Let's begin with our starting design, a 72-residue minibinder, and how it sits on its target, a DUF2922 domain-containing protein from Weissella. Every structure and binding effect I describe is a model's prediction, not an experimental finding.

Here is the target: MKELKMMFESTNPEKPNQKAILKMADVDETLTGAQVAAEMQKFASFTFVVNTHGEPRFGAPKAASFVTTEKRPVF

And here is the starting design: SDDKRATLRLRLEDGKILTVVIENDDDDDDDDEEFARQFRKDIKSADKDELKKFLKQFAYLAGNNGDVELLL

Predicted starting complex, target first:
Amino acid sequence: MKELKMMFESTNPEKPNQKAILKMADVDETLTGAQVAAEMQKFASFTFVVNTHGEPRFGAPKAASFVTTEKRPVF
Amino acid sequence: SDDKRATLRLRLEDGKILTVVIENDDDDDDDDEEFARQFRKDIKSADKDELKKFLKQFAYLAGNNGDVELLL
Repeated sequence: MKELKMMFESTNPEKPNQKAILKMADVDETLTGAQVAAEMQKFASFTFVVNTHGEPRFGAPKAASFVTTEKRPVF
Repeated sequence: SDDKRATLRLRLEDGKILTVVIENDDDDDDDDEEFARQFRKDIKSADKDELKKFLKQFAYLAGNNGDVELLL
């Protein structure tokens, strides 16, 4: 299972470390970092998604990673 | 009282179900305790065209360009 984790900068100036994270499984394994960054910019452009202060929930793209989780039986 | 995470379930045209998780980065701030509730309100009250565009981006990331359905 391949998971994509996308992290966006905070839009709350009082809480600069409060970053939004989007995670999803079953991502297209052929995605490049450039393609992911482009999609994150689009996520950041949606103004109807706000935080509890009425500011955009998704700030500028900060980081993205592909995460692979495997179970290895030990008995 | 500890809803720091919201989950969306999407059905793609090929029948696949995507699970998308939205959460805050870890912190001690109490003003985030309504994070998931606010996100769900945003989704329920969104303009249908904007919501469709938003959800289709997840489908694209999953390698699918078809329509998506938000599951309840």

Residues are the binder's unless I assign them to the target. The binder's second strand pairs with a target strand, Val21 and Glu23 making backbone hydrogen bonds to target Lys23 and Ile21. Its first helix lies along the target loop carrying Phe48, Val49 and Val50. Its second helix sets Phe54, Phe58 and Leu61 against a hydrophobic surface around target Phe43.

Each trial alters the best design so far, which I'll call the template.

## Trial 1: Polar helix positions

Relative to the template, Gln38→Glu, Asp42→Asn and Gln57→Leu give a binder predicted to be about equivalent. Positions 38 and 42 let go of target Val50. Leu57 still lies against target Lys42, Phe43 and Phe46, but cannot hydrogen-bond to the target's Glu39 backbone as glutamine does. New contacts elsewhere may compensate. We keep the starting design.

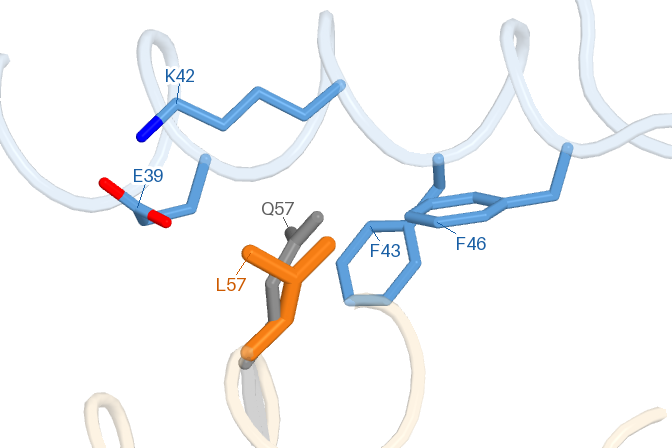
Here is Gln57→Leu, old side chain gray and new orange, with target Glu39, Lys42, Phe43 and Phe46 in blue. Only one of the repeated predictions is pictured each time, with dashes for its possible hydrogen bonds; the discussion ignores those that don't recur across predictions.

## Trial 2: Around the second helix

Once Ala46→Val, Leu51→Gly and Leu61→Phe are introduced, predicted binding weakens. Val46 stays on target Phe48, and Phe61 keeps leucine's partners while adding target Val36, so these contacts don't explain the loss. Perhaps the ring crowds its pocket, or glycine loosens the helix.

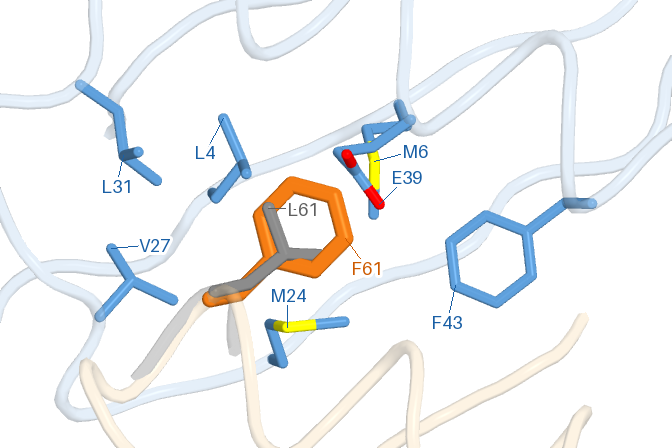
We see Leu61→Phe among target Leu4, Met6, Met24, Leu31 and Phe43.

## Trial 3: Strand neighbors

Val20→Asn and Val21→Tyr, placed in the template, seem unfavorable to modelled binding. Position 20 remains peripheral. Tyr21 hydrogen-bonds to target Glu3, giving up valine's packing and backbone pairing with target Lys23. Disturbed strand pairing is a plausible cause.

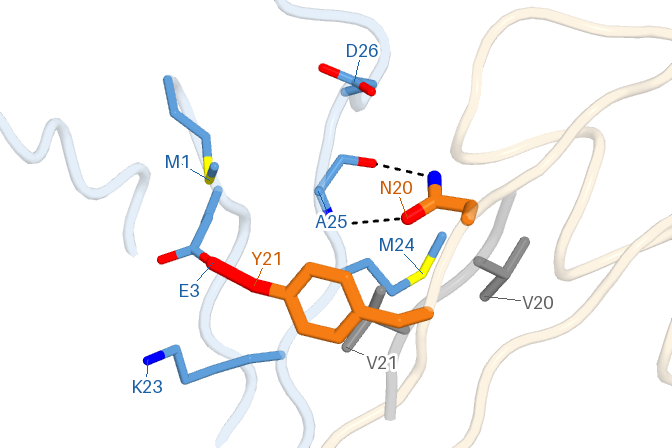
Val20→Asn and Val21→Tyr appear near target Glu3, Lys23 and Met24, with the old binder overlaid on the new pose.

## Trial 4: Strand and both helices

Compared with the template, Val20→Leu, Asp42→Trp and Leu61→Ile make a far poorer predicted binder. Leu20 only grazes the target, and Trp42 hydrogen-bonds to the target backbone at Phe48 instead of Val50. Ile61 loses target Leu4. Branching near the backbone may suit that pocket less well, though we can't separate the three effects.

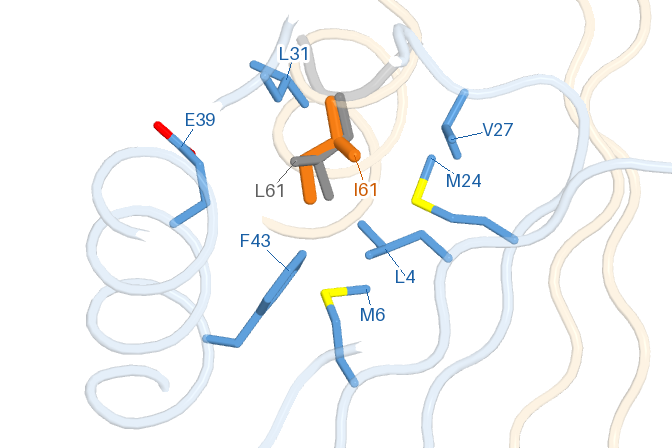
Leu61→Ile is shown with target Leu4, Met6, Met24, Leu31 and Phe43.

## Trial 5: Two acidic residues

With Glu23→Asn and Asp27→Ser, computed binding becomes neither tighter nor weaker. Asn23 loses the salt bridge to target Lys23 and the packing against target Ile21, but retains the backbone pairing, which may matter more. Loop position 27 has little contact to lose. The template stands.

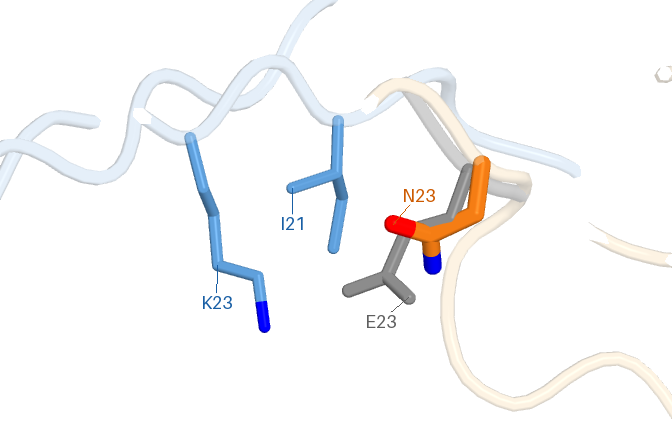
Here Glu23→Asn sits beside target Ile21 and Lys23.

## Trial 6: A base and an acid

Lys16→Arg and Asp42→Asn appear favorable to predicted binding. On the strand, Arg16 just reaches target Asp26, where lysine has no lasting contact. Asn42 loses aspartate's hydrogen bond to target Val50, while Thr19 gains backbone pairing with target Ala25 and Phe39 meets target Phe48.

Longer strand pairing may help, as may removing a charge beside a hydrophobic loop, although Asn42 brings no net gain in trial 1. Both substitutions enter the template.

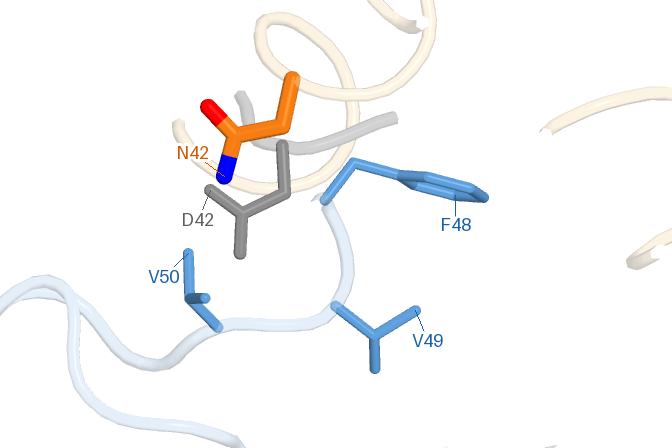
We see Asp42→Asn alongside target Phe48, Val49 and Val50.

## Trial 7: Moving a charge

Relative to this new template, Glu23→Ile and Leu51→Glu yield a roughly equivalent predicted binder. Ile23, a shape well suited to strands, still pairs with and rests on target Ile21, without the salt bridge. Glu51 largely withdraws from target Phe48. We carry neither forward.

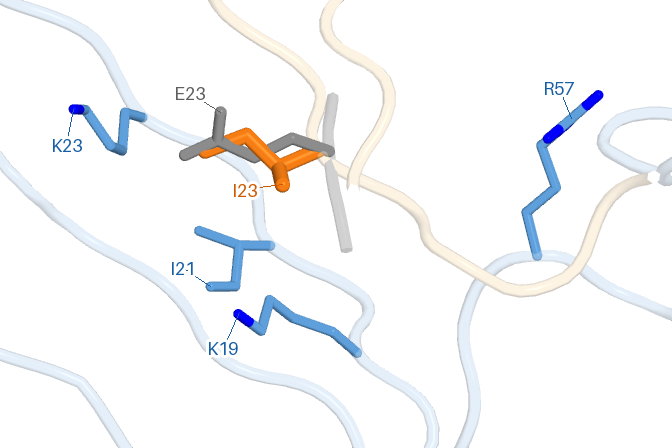
Glu23→Ile appears with target Lys19, Ile21, Lys23 and Arg57.

## Trial 8: Two arginines

Once Leu18→Arg and Ala46→Arg go in, the binder is expected to bind more weakly. Arg18 turns a glancing strand contact into a salt bridge and hydrogen bond with target Asp26, which hardly explains a loss. Arg46, like alanine, lies against target Phe48, where there may be little room for more bulk.

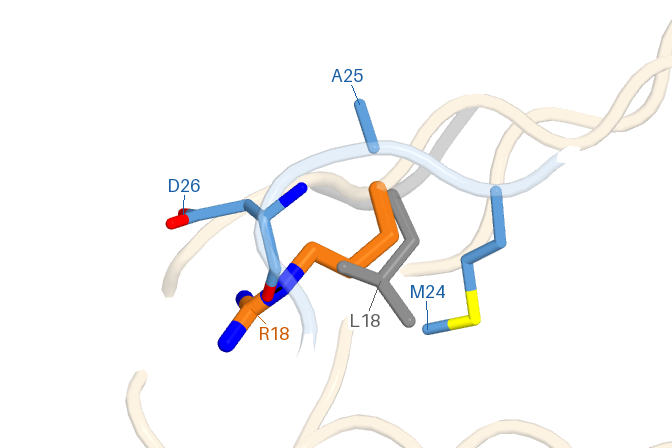
Here is Leu18→Arg near target Met24, Ala25 and Asp26.

## Trial 9: Side-chain sizes

Val20→Trp, Ile22→Val and Gln57→Tyr look strongly unfavorable to computed binding. Trp20 settles against target Leu22, Met24 and Phe58, while the shortened residue 22 loses target Leu22. Tyr57 forfeits glutamine's hydrogen bonds to target Glu39. Thr19's backbone pairing also disappears, suggesting a less well seated strand.

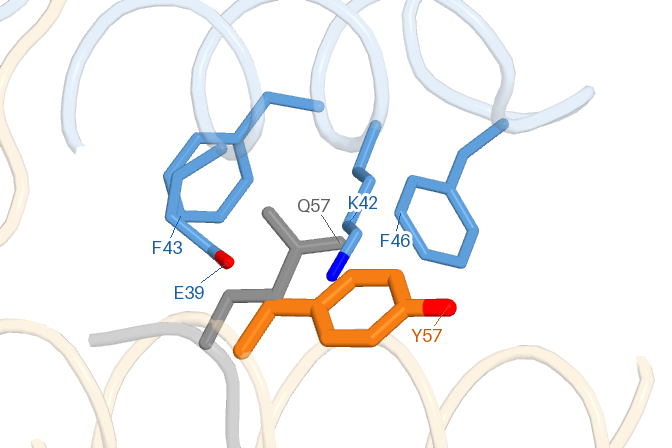
Gln57→Tyr is shown with target Glu39, Lys42, Phe43 and Phe46.

## Trial 10: Two asparagines

Against the template, Asn24→Glu and Asn42→Gln make a poorer predicted binder. On the strand, Glu24 replaces a hydrogen bond to target Arg57 with a salt bridge, and Gln42 gains a bond to the target's Val50 backbone. But Phe39 and Ile43 leave target Phe48, and Thr19 unpairs. Those losses may outweigh the polar gains.

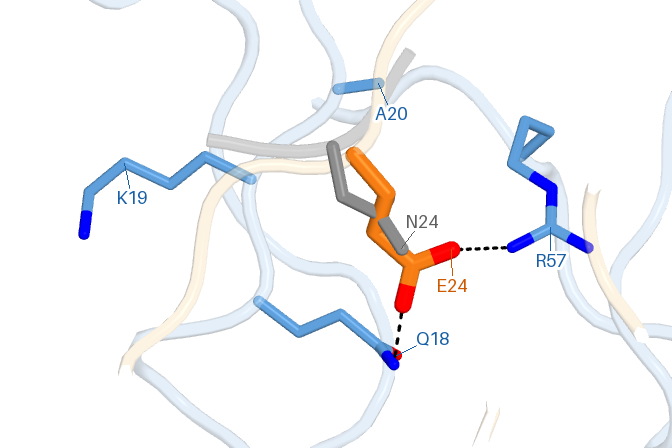
We see Asn24→Glu beside target Gln18, Lys19 and Arg57.

## Trial 11: Aromatic in, aromatic out

After Glu23→Trp and Phe58→Val, modelled binding is neither tighter nor weaker. Trp23 keeps its backbone pairing and lies across target Ile21 and Lys23, perhaps offsetting the lost salt bridge. Val58 holds target Phe43 and exchanges target Leu22 for Met24. Our template is unchanged.

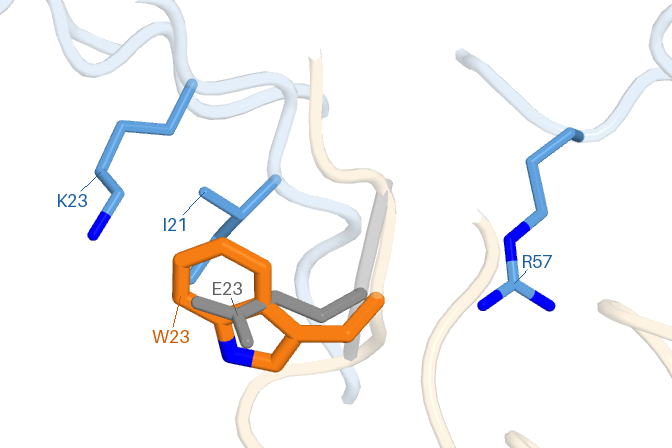
Glu23→Trp appears with target Ile21, Lys23 and Arg57.

## Trial 12: Strand and loop

Thr19→Val, Val20→Trp and Ala46→Val seem unfavorable to predicted binding. Val46 stays on target Phe48, and Trp20 gains target Leu22 and Met24. However, position 19 unpairs from target Ala25, and Val21 and Glu23 lose packing. As in trial 9, tryptophan may make its contacts at its neighbors' expense.

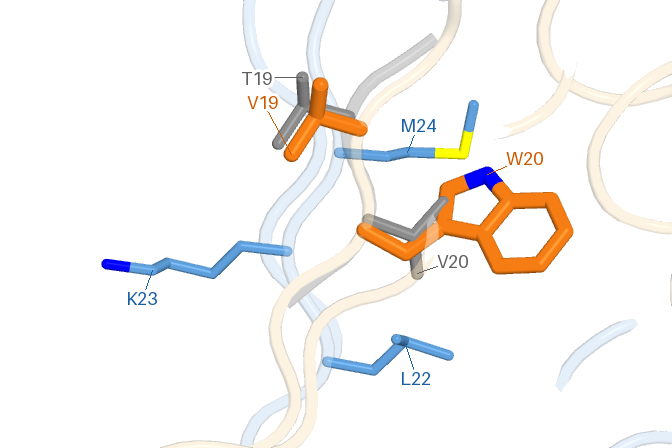
Here are Thr19→Val and Val20→Trp beside target Leu22, Lys23 and Met24.

## Trial 13: Across the interface

Relative to the template, Asn24→Ser, Asp32→Leu and Gln57→Ile make a better predicted binder. Ser24 leaves target Gln18 and Arg57 to hydrogen-bond with the target's Lys19 backbone. In the first helix, Leu32 rests against target Arg57, where the template's aspartate has no stable partner. Ile57 trades hydrogen bonds to target Glu39 for packing, keeping its other neighbors.

Added nonpolar contact may be the benefit, but no substitution is tested alone. All three join the template.

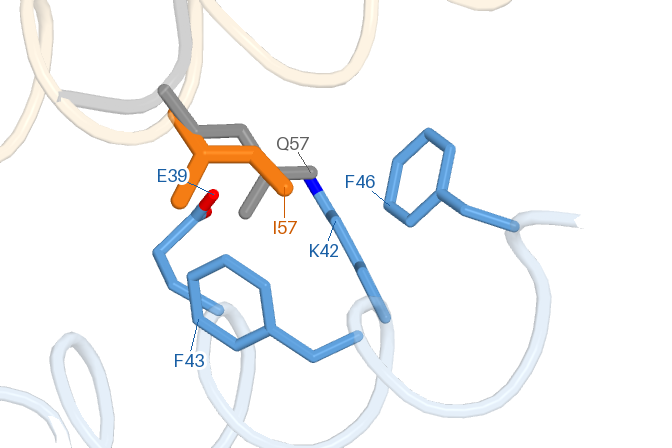
We see Gln57→Ile among target Glu39, Lys42, Phe43 and Phe46.

## Trial 14: Strand and second helix

Once Ile22→Arg, Glu23→Leu and Ala62→Ser are introduced, predicted binding becomes far weaker. Arg22 abandons target Leu22 and Phe58 and pairs with target Lys23, bringing two positive charges together. Leu23 takes over the vacated patch and unpairs from target Ile21. The strand seems to slip by one residue, perhaps to avoid burying arginine. Position 62 remains marginal.

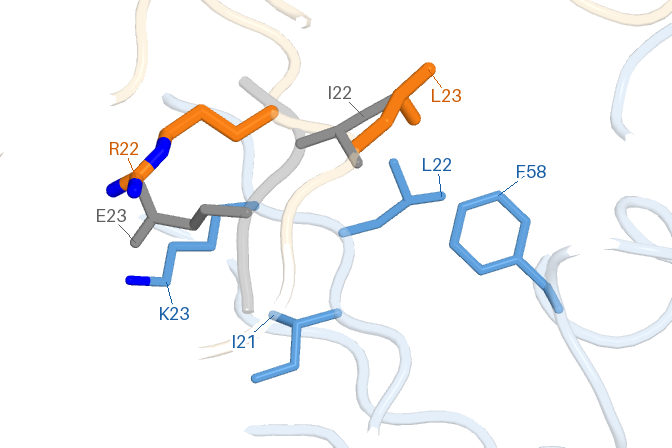
Ile22→Arg and Glu23→Leu appear with target Ile21, Leu22, Lys23 and Phe58, the old binder overlaid on the new pose.

## Trial 15: Strand and first helix

Glu23→Met, Gln38→Ser and Phe39→Val appear highly unfavorable to computed binding. Met23 retains only its backbone pairing, and position 38 has no lasting contact either way. Val39 falls short of target Phe48. Since similar losses at position 23 are tolerated in trial 5, I suspect the missing aromatic ring.

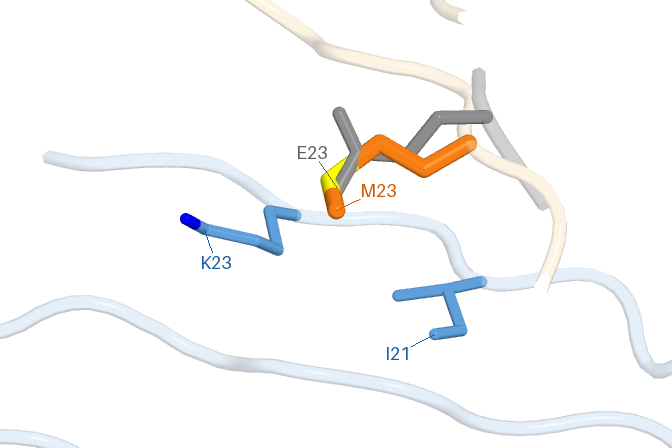
Here Glu23→Met sits beside target Ile21 and Lys23.

## Trial 16: Loop and helix

Compared with the template, Asp27→Pro and Lys56→Ser give an essentially equivalent predicted binder. Neither position steadily engages the target before or after, which probably explains it. We keep the template.

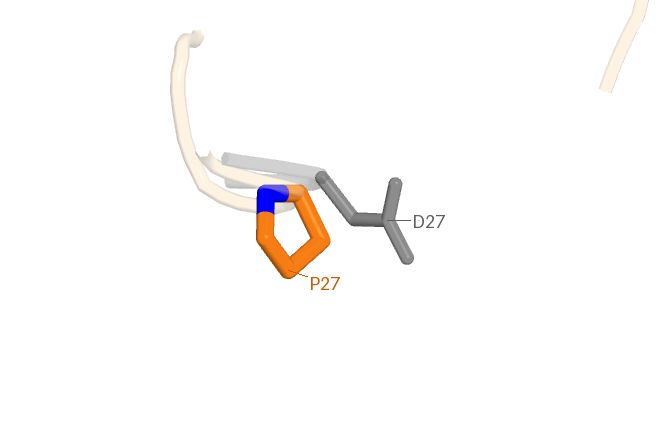
Asp27→Pro is shown with no target residue near enough to draw.

## What the predictions favor

Our best design comes from trial 13 and carries Lys16→Arg, Asn24→Ser, Asp32→Leu, Asp42→Asn and Gln57→Ile. It is predicted to bind far better than the starting design.

Here is its sequence: SDDKRATLRLRLEDGRILTVVIESDDDDDDDLEEFARQFRKNIKSADKDELKKFLKIFAYLAGNNGDVELLL

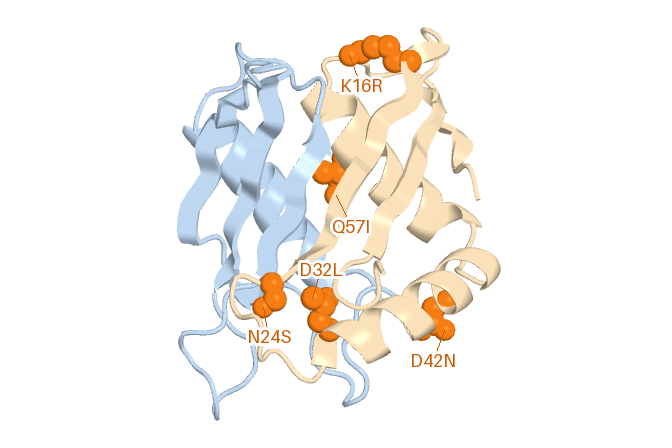
The whole final complex shows the target in pale blue, the binder in pale orange, and side chains changed from the start as orange spheres.

So what does this target want? Substitutions come in groups here, so single-position lessons are inferences. The predictions favor a strand paired through positions 21 and 23, with hydrophobic Ile22 against target Leu22 and Phe58. Position 23 can accept varied side chains, and its salt bridge looks optional.

They also favor hydrophobic cover from the helices: aromatic Phe39 and Phe54 on target Phe48, Ile57 beside target Phe43 and Phe46, and Leu61 in the pocket around target Leu4 and Met6. Arg16 with neutral Asn42 is favored as a pair, as are small polar Ser24 and nonpolar Leu32 together with Ile57.

Avoid charge at 22, bulk at 21 or a smaller side chain at 39. Be wary, too, of replacing Val20, Ala46 or Leu61, since every trial that does so weakens predicted binding, even when it adds contacts.